# Design review: a minibinder against a MarR family regulator

The target was a DNA-binding transcriptional regulator of the MarR family from Pseudomonadota, and the sequence used may cover just one domain.

Target sequence: MGFLLRRAYQRHLGLFSSMMVEDLTAMQFATLAKLEEVGETSQNRLGRLTAMDVATVKGVVGRLQGRGMVEKRRVPEDRRMTVIGLTDTGRTVLQRAKTCAATACEETLAPLSPEERHDLMSLLQKIT

Starting binder, 87 residues: SNEELITKEQAERMMERASEQLAKAVKQGNGPPAQFYAMTLLLLSDVYEKIEKGKKVTYGDFIEEFLKQNPGQISKEELEEYLKANQ

Here is the predicted structure of the unmutated complex.
């Protein structure tokens, strides 16, 4: 079972990667999506919200900033506090990425009938 | 550097850290980070087994294999930074 779950995820990741805009990785996509969900937040809090270790969230944010998708801003009420937020470019890229992610999900499940997809989702929900 | 050998002790430490990071990510229900730590742990266990058999594995070997098996999970540079921080 563990082998099959790993292969299923790796198939999905391959489809996700092949369809994704701007060469976003799954980690980068998750970070942008979290920022949209919660708004501006500190890098440390973003790491906690995404469950990424300190080095990983720092690296992911740095690459997204270098690509103009996120920006750092000092909080006027606390000049020692820096928050990370989506840029307009980041919001636009994220919306396209969500469409690509949805398409990747459809393709991952393409070998399954609608009934089989429903059963798979029910069974996965029972064990998660 | 990527040309450096992974020591048995480094593999053990990285596996311990990846295991802890995986547990936190699973508890929080975050898919991409949980998968990253799970694949890292699985591939590190393969490295540990090779080292136990006397084989030499570099950080570059690990990175190449990880990216081959998990295209689009994380960037090469982010993976390099992760390994350096957790070795």
């Amino acid at each position: 079972m563990g082998f099959l779950l790993r292969r299923a995820y790796q198939r999905h990741l391959g489809l996700f990667s092949s369809m994704m805009v701007e060469d976003l990785t799954a980690m980068q996509f998750a970070t942008l999506a979290k920022l949209e969900e919660v708004g501006e937040t500190s890098q440390n809090r973003l790491g906690r919200l995404t469950a990424m270790d300190v080095a990983t969230v720092k690296g992911v944010v740095g690459r997204l900033q270098g690509r103009g998708m996120v920006e750092k801003r000092r909080v006027p009420e606390d000049r020692r506090m820096t928050v990370i937020g989506l840029t307009d470019t980041g919001r636009t890229v994220l919306q396209r990425a969500k469409t690509c992610a949805a398409t990747a999900c459809e393709e991952t499940l393409a070998p399954l009938s609608p009934e089989e997809r429903h059963d798979l989702m029910s069974l996965l929900q029972k064990i998660t | 550097s990527n040309e450096e050998l992974i020591t048995k002790e480094q593999a053990e430490r990285m596996m311990e850290r990846a295991s802890e990071q995986l547990a936190k990510a699973v508890k929080q229900g975050n898919g991409p980070p949980a998968q990253f730590y799970a694949m890292t742990l699985l591939l590190l266990s393969d490295v540990y087994e090779k080292i136990e058999k006397g084989k030499k594995v570099t950080y570059g070997d690990f990175i190449e294999e990880f990216l081959k098996q998990n295209p689009g999970q994380i960037s090469k540079e982010e993976l390099e930074e992760y390994l350096k921080a957790n070795q």

The site was mostly helical, running from target R6 and Y9 across a nonpolar patch at A26, M27 and A30 to the A51–D53 loop and the helix bearing R63. The binder met it with helices 2 and 4, the loops leading into them, and the end of helix 1.

All structures and outcomes here were computed rather than measured, with each substitution judged by how a structure prediction model rated the interface. Every mutant was made from the best design so far and compared with it.

## 1. P32T

P32T, near the start of binder helix 2, left predicted binding about the same. Proline had rested against target A26 and A30, and threonine kept both while reaching M27. Elsewhere, the salt bridge to target R63 passed from binder E77 to E81. The substitution was not kept.

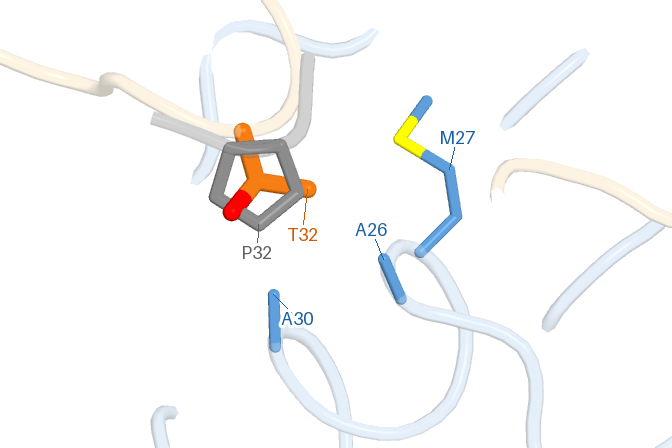
P32T beside target A26, M27 and A30, with the old side chain gray, the new one orange and target residues blue. These views use one predicted model apiece and draw its polar contacts as dashes; the text goes by what most predictions agree on, which may be fewer bonds.

## 2. Y37F

Y37F, in helix 2, made a much poorer predicted binder and was discarded. Tyrosine had hydrogen-bonded to both the backbone and the side chain of target D53. Phenylalanine, lacking the hydroxyl, made neither bond and lay against target A51. Hydrogen bonds gained elsewhere did not compensate, suggesting that this hydroxyl anchored the binder to the target loop.

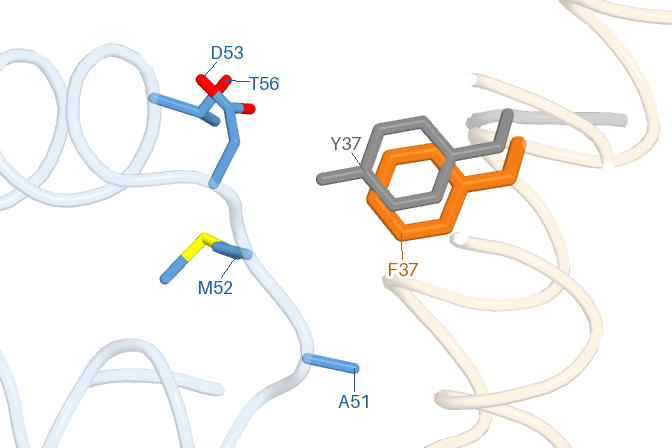
Y37F with target A51, M52, D53 and T56.

## 3. Q69P and I74R

With Q69P in helix 3 and I74R in the following loop, the mutant was far less likely to bind, by the model, and was dropped. Glutamine had only grazed target Q10, while isoleucine had packed against target M27. The mutant could not be placed reliably. Proline may have disturbed the helix, or charged arginine may have suited the nonpolar patch badly.

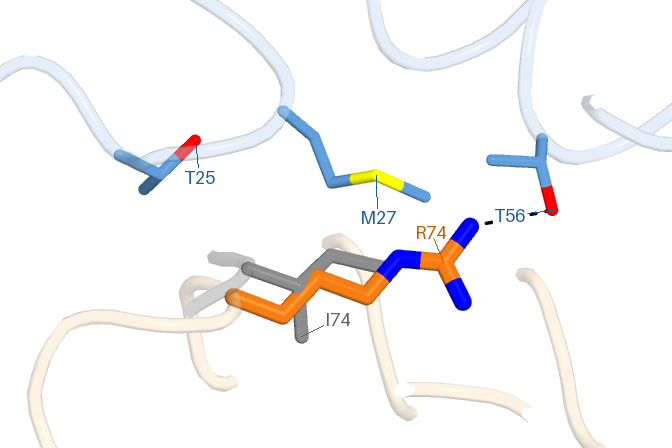
I74R with target T25, M27 and T56.

## 4. N30M and A85L

Pairing N30M, in the loop before helix 2, with A85L in helix 4 gave neither a better nor a poorer predicted binder. Methionine kept asparagine's contacts with target T50 and A51 and added K34, while leucine settled against target A55, which alanine had scarcely reached. Binder E78 lost its salt bridge to target R63, possibly offsetting the extra packing. Neither substitution was retained.

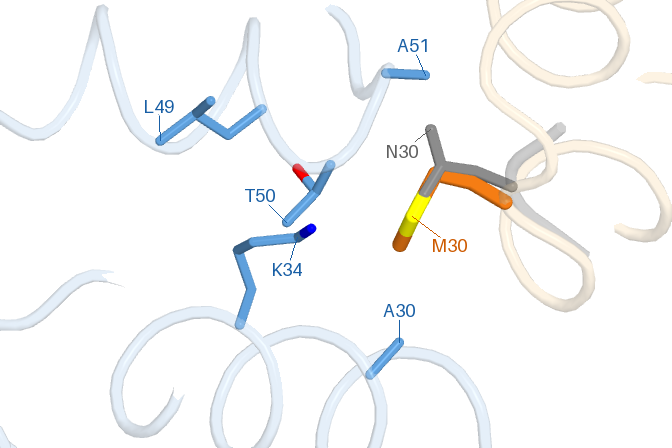
N30M with target A30, K34, L49, T50 and A51.

## 5. A25S, P32A and N70D

A25S in helix 1, P32A in helix 2 and N70D in the loop before helix 4 together made a poorer predicted binder, which was set aside. Position 25 stayed at the fringe of target A51, and aspartate 70 made closer contact with target L13. Alanine 32 held target A26 but lost A30. Thinner coverage of that patch was a plausible cause, though the substitutions were not separated.

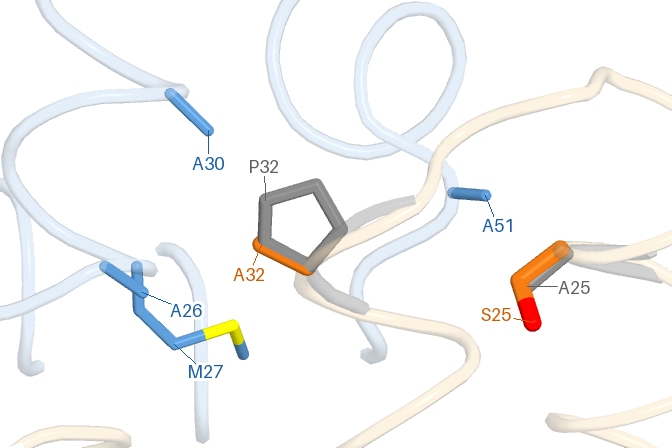
P32A and A25S with target A26, M27, A30 and A51.

## 6. Q10T and N30E

The mutant carrying Q10T in binder helix 1 and N30E in the next loop was more likely to bind, by the model. Binder position 10 made no lasting target contact before or after. Glutamate 30 kept the packing against target T50 and A51 and formed a salt bridge with K34. That charge pair, unavailable to asparagine or methionine, was the likeliest explanation, although N30E was not tested alone. Binder E81 also replaced E77 in pairing with target R63. Both substitutions were carried forward.

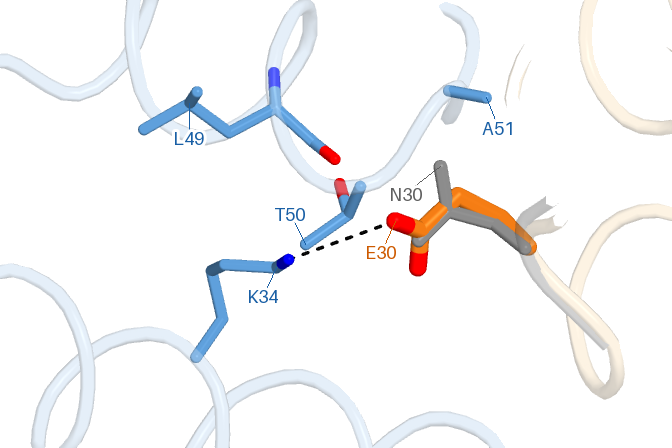
N30E with target K34, L49, T50 and A51.

## 7. Q35E

Q35E in helix 2 produced an essentially equivalent predicted binder. Glutamate lay against target Y9 as glutamine had, and added a hydrogen bond to it. The bond may only have repaid the cost of drawing a charged group out of water. The best design so far was unchanged.

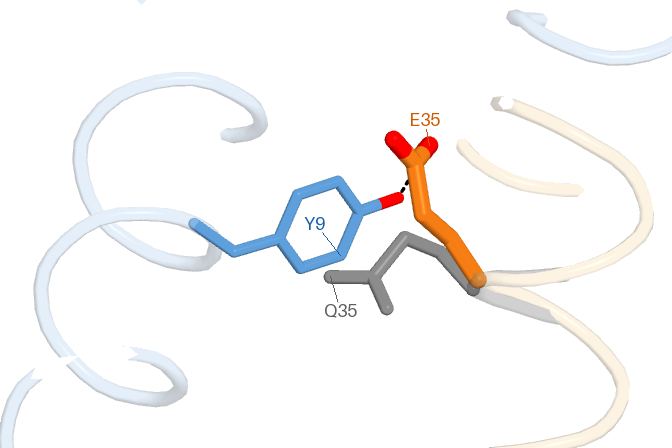
Q35E beside target Y9.

## 8. Q35Y and F36S

By the model, the neighbouring helix 2 substitutions Q35Y and F36S left the design about as likely to bind. Tyrosine kept contact with target Y9 and hydrogen-bonded to target Q10, while serine still touched target M27 in phenylalanine's place. Either both were neutral or their effects cancelled, and neither was adopted.

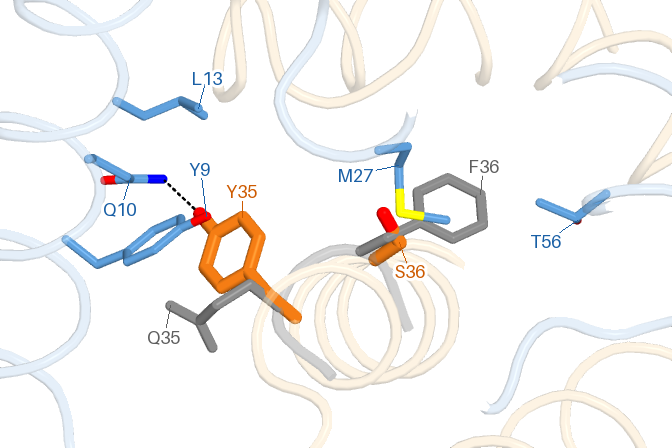
Q35Y and F36S with target Y9, Q10, L13, M27 and T56.

## 9. K24Q, A25R and E81D

Combining K24Q and A25R in helix 1 with E81D in helix 4 gave a far poorer predicted binder, which was not kept. Position 24 lost its faint contact with target A51, and aspartate 81 preserved the salt bridge to target R63. Where alanine had hardly reached the target, arginine 25 packed against A51 and M52 and bonded to their backbone. Meanwhile, binder E30 lost its hold on target K34, T50 and A51, so the long arginine may have displaced more useful contacts than it made.

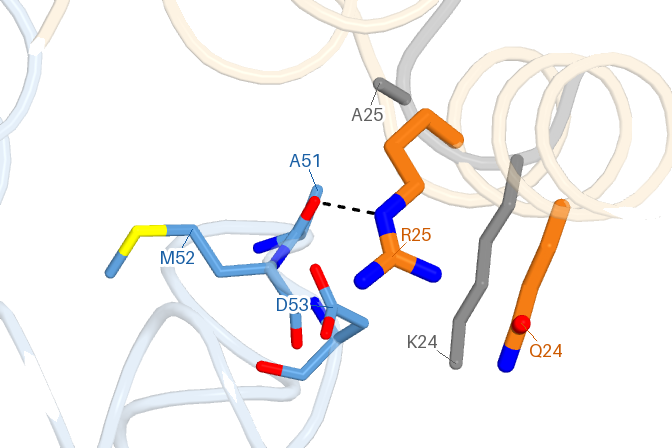
A25R and K24Q with target A51, M52 and D53.

## 10. Q73Y

Q73Y, in the loop before helix 4, made binding less likely, by the model, and was rejected. Tyrosine gave up glutamine's hydrogen bond to target Y9 but kept the L13 contact and the backbone bond to M27. It added a backbone bond to target A26 and spread over A26 and M27, while binder P32 lost contact with A26. The ring may have crowded an already occupied patch.

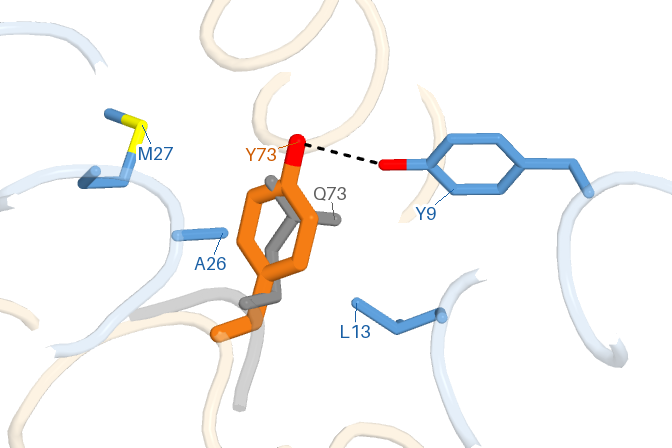
Q73Y with target Y9, L13, A26 and M27.

## 11. Q35G

Removing a helix 2 side chain with Q35G yielded a better predicted binder. Glycine gave up most of the contact with target Y9, but binder M39 now packed against that ring, and binder N70 hydrogen-bonded to target Q10. Although glycine usually destabilizes a helix, the space it left may have let nearby residues fit more closely. Q35G was carried forward.

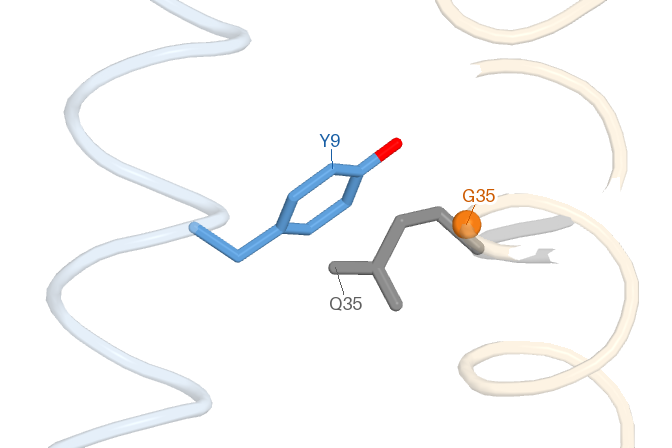
Q35G beside target Y9.

## 12. P32T, L43S and Q73L

P32T and L43S in helix 2, together with Q73L in the loop before helix 4, made the design more likely to bind, by the model. Threonine again added target M27 to its contacts. Serine 43 brushed target R6, which gained a salt bridge from binder D46. Leucine 73 lost the hydrogen bond to target Y9 but stayed against L13, joined there by binder N70 and P71, and its backbone bonded to both A26 and M27 of the target.

Leucine may have suited this nonpolar surface without tyrosine's bulk. P32T had been neutral in the starting design, and no single substitution could be credited here. All three entered the best design so far.

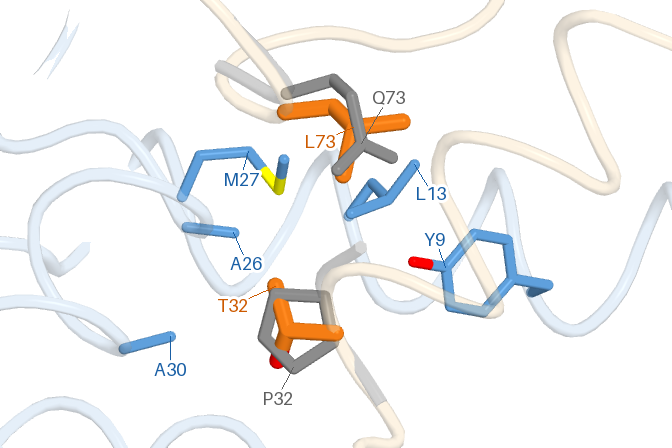
Q73L and P32T with target Y9, L13, A26, M27 and A30.

## 13. Y37F, E78R and E81D

Y37F in helix 2, with E78R and E81D in helix 4, resulted in a much poorer predicted binder and was abandoned. The model found no dependable arrangement for the complex. Y37F, already damaging alone, removed the hydroxyl that bonded to target D53. E78R put a positive charge where glutamate had paired with target R63, which probably added repulsion, while E81D shortened that arginine's other partner.

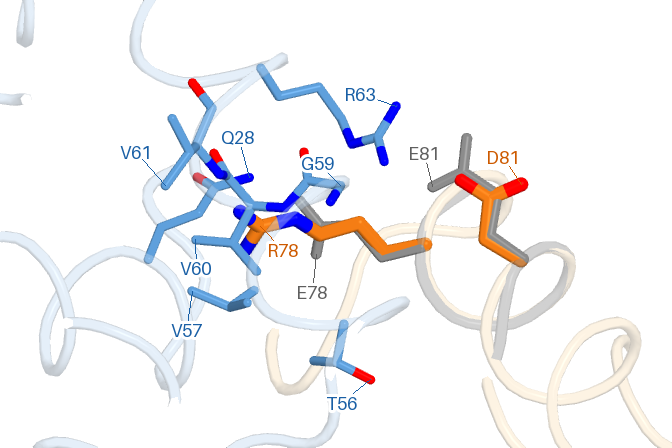
E78R and E81D laid onto the earlier design's pose, with target Q28, G59, V60 and R63 among the residues drawn.

## 14. M39W and E81H

With M39W in helix 2 and E81H in helix 4, the model rated binding less likely. Methionine had touched target R6, Y9 and Q10, whereas tryptophan kept only R6 and Y9, and binder L42 and D46 both lost R6. Histidine traded the salt bridge with target R63 for contact with A55. Either lost charge pair could have contributed, and neither substitution was kept.

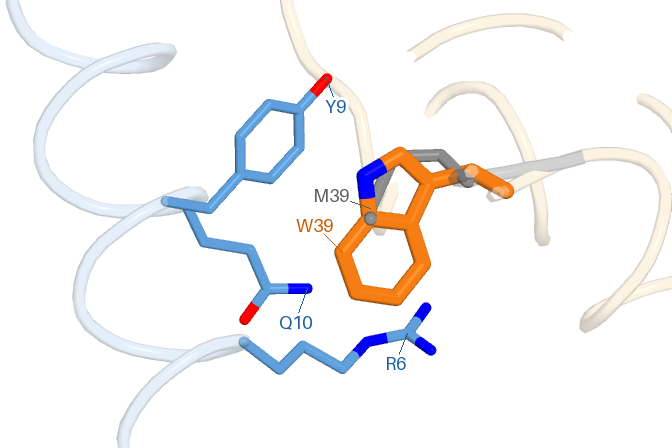
M39W with target R6, Y9 and Q10.

## 15. G31M and S75A

G31M at the start of helix 2 and S75A just before helix 4 made no appreciable difference to predicted binding. Position 31 had no consistent target contact in either form. Alanine 75, like serine, only skimmed target T25 and R63, now with Q28 as well. Both positions appeared peripheral, and the best design so far stood.

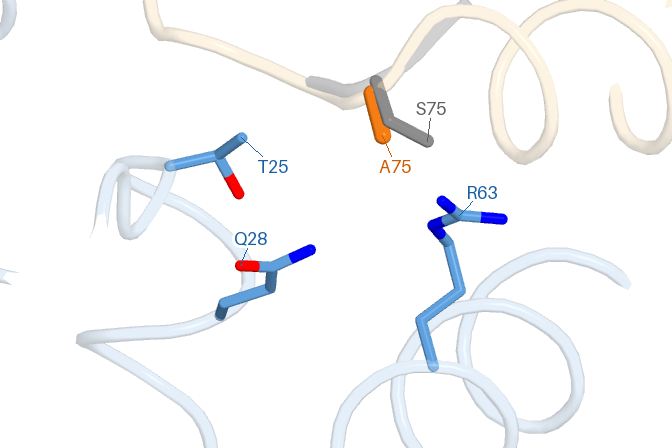
S75A with target T25, Q28 and R63.

## 16. P71A and E78D

The mutant with P71A in the loop and E78D in helix 4 was a comparable predicted binder and was not taken further. Alanine loosened proline's contacts with target L13 and G14. Aspartate lost the hydrogen bond to target Q28 but kept the packing at G59 and V60 and the salt bridge with R63. Charge therefore seemed to matter more than reach at position 78.

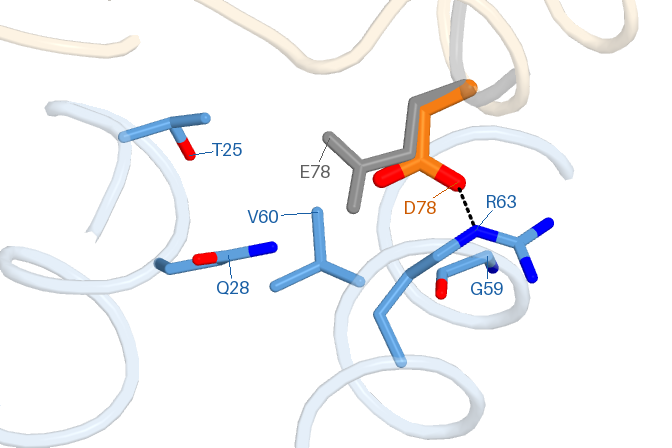
E78D with target T25, Q28, G59, V60 and R63.

## 17. E77K

Reversing a helix 4 charge with E77K left the design about as likely to bind, by the model. Glutamate 77 had been touching target R63 without a salt bridge, and lysine did the same. With binder E78 and E81 supplying the charge pairs, an acid here appeared dispensable. E77K was not retained.

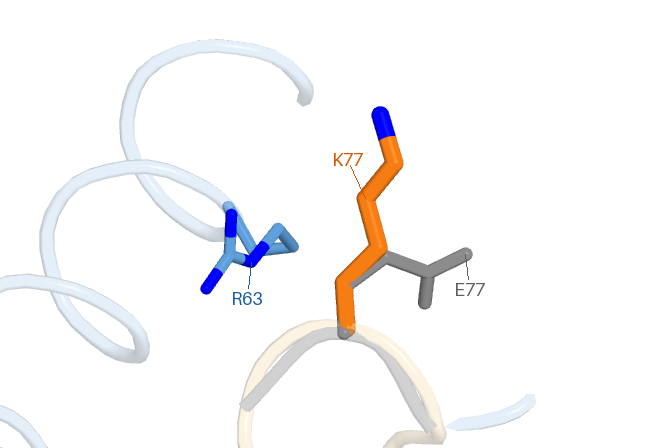
E77K beside target R63.

## 18. D46E and E78M

D46E in helix 2 plus E78M in helix 4 gave a poorer predicted binder, and both were dropped. Glutamate 46 preserved the salt bridge to target R6. Methionine 78 lay against target T56, G59 and R63 but lost the V60 contact, the Q28 hydrogen bond and the R63 salt bridge. Losing the acid at 78 was the likelier cause, given that aspartate had been tolerated, though D46E could not be excluded.

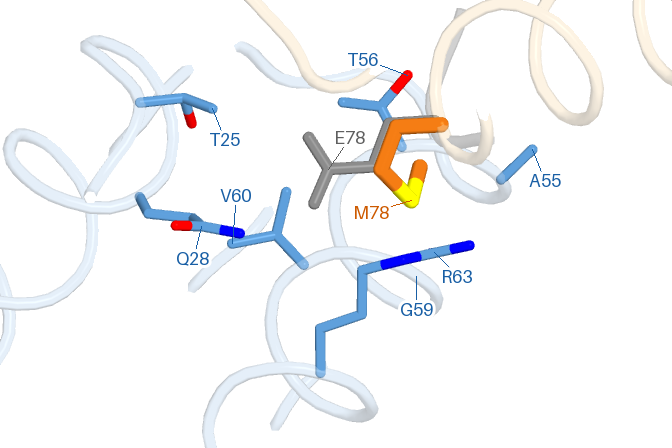
E78M with target Q28, T56, G59, V60 and R63 among the residues drawn.

## 19. Y37N, S43W and L73Q

Y37N and S43W in helix 2, with the loop reversion L73Q, made binding far less likely, by the model. Asparagine 37 no longer reached target D53. Tryptophan 43 found no stable partner, and the salt bridge from binder D46 to target R6 disappeared. Glutamine 73 regained its bond to target Y9. The result fitted a need for tyrosine at 37 without isolating it, and none of the substitutions was kept.

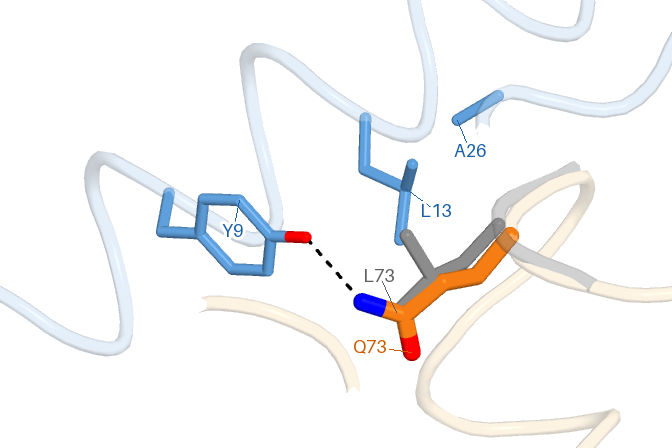
L73Q with target Y9, L13 and A26.

## The final design

The best design overall was mutant 12, carrying Q10T, N30E, P32T, Q35G, L43S and Q73L. It was a far better predicted binder than the start, with a confidently modelled interface.

Final sequence: SNEELITKETAERMMERASEQLAKAVKQGEGTPAGFYAMTLLSLSDVYEKIEKGKKVTYGDFIEEFLKQNPGLISKEELEEYLKANQ

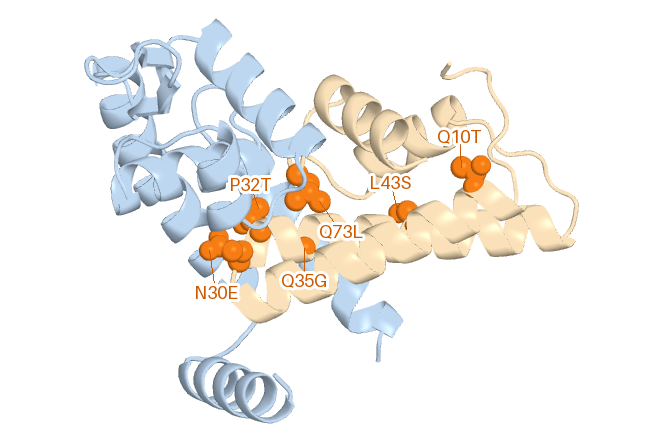
The final complex, with the target pale blue, the binder pale orange and side chains that differ from the start as orange spheres.

## What this target wants from a binder

The predictions most clearly favored tyrosine at binder position 37, hydrogen-bonded to target D53. They also favored acids facing the target's basic residues: E30 at K34, D46 at R6, and E78 and E81 at R63, although that evidence came from combined substitutions.

At the nonpolar centre, the preferred design covered target A26, M27 and A30 with binder T32, supported at M27 by P33, F36 and I74. Binder G72 and L73 supplied backbone hydrogen bonds there, with the leucine resting on target L13. Glycine was favored at binder position 35, apparently leaving M39 room against target Y9. Binder positions 31, 75 and 77 tolerated the changes tried.

The predictions argued against removing the Y37 hydroxyl or placing tyrosine at 73. Less certainly, they disfavored losing the acid at 78, alanine at 32, bulky residues at 25 or 39, and proline at 69 combined with arginine at 74. Larger side chains tended to fare poorly when their new contacts came at the expense of those their neighbours already made.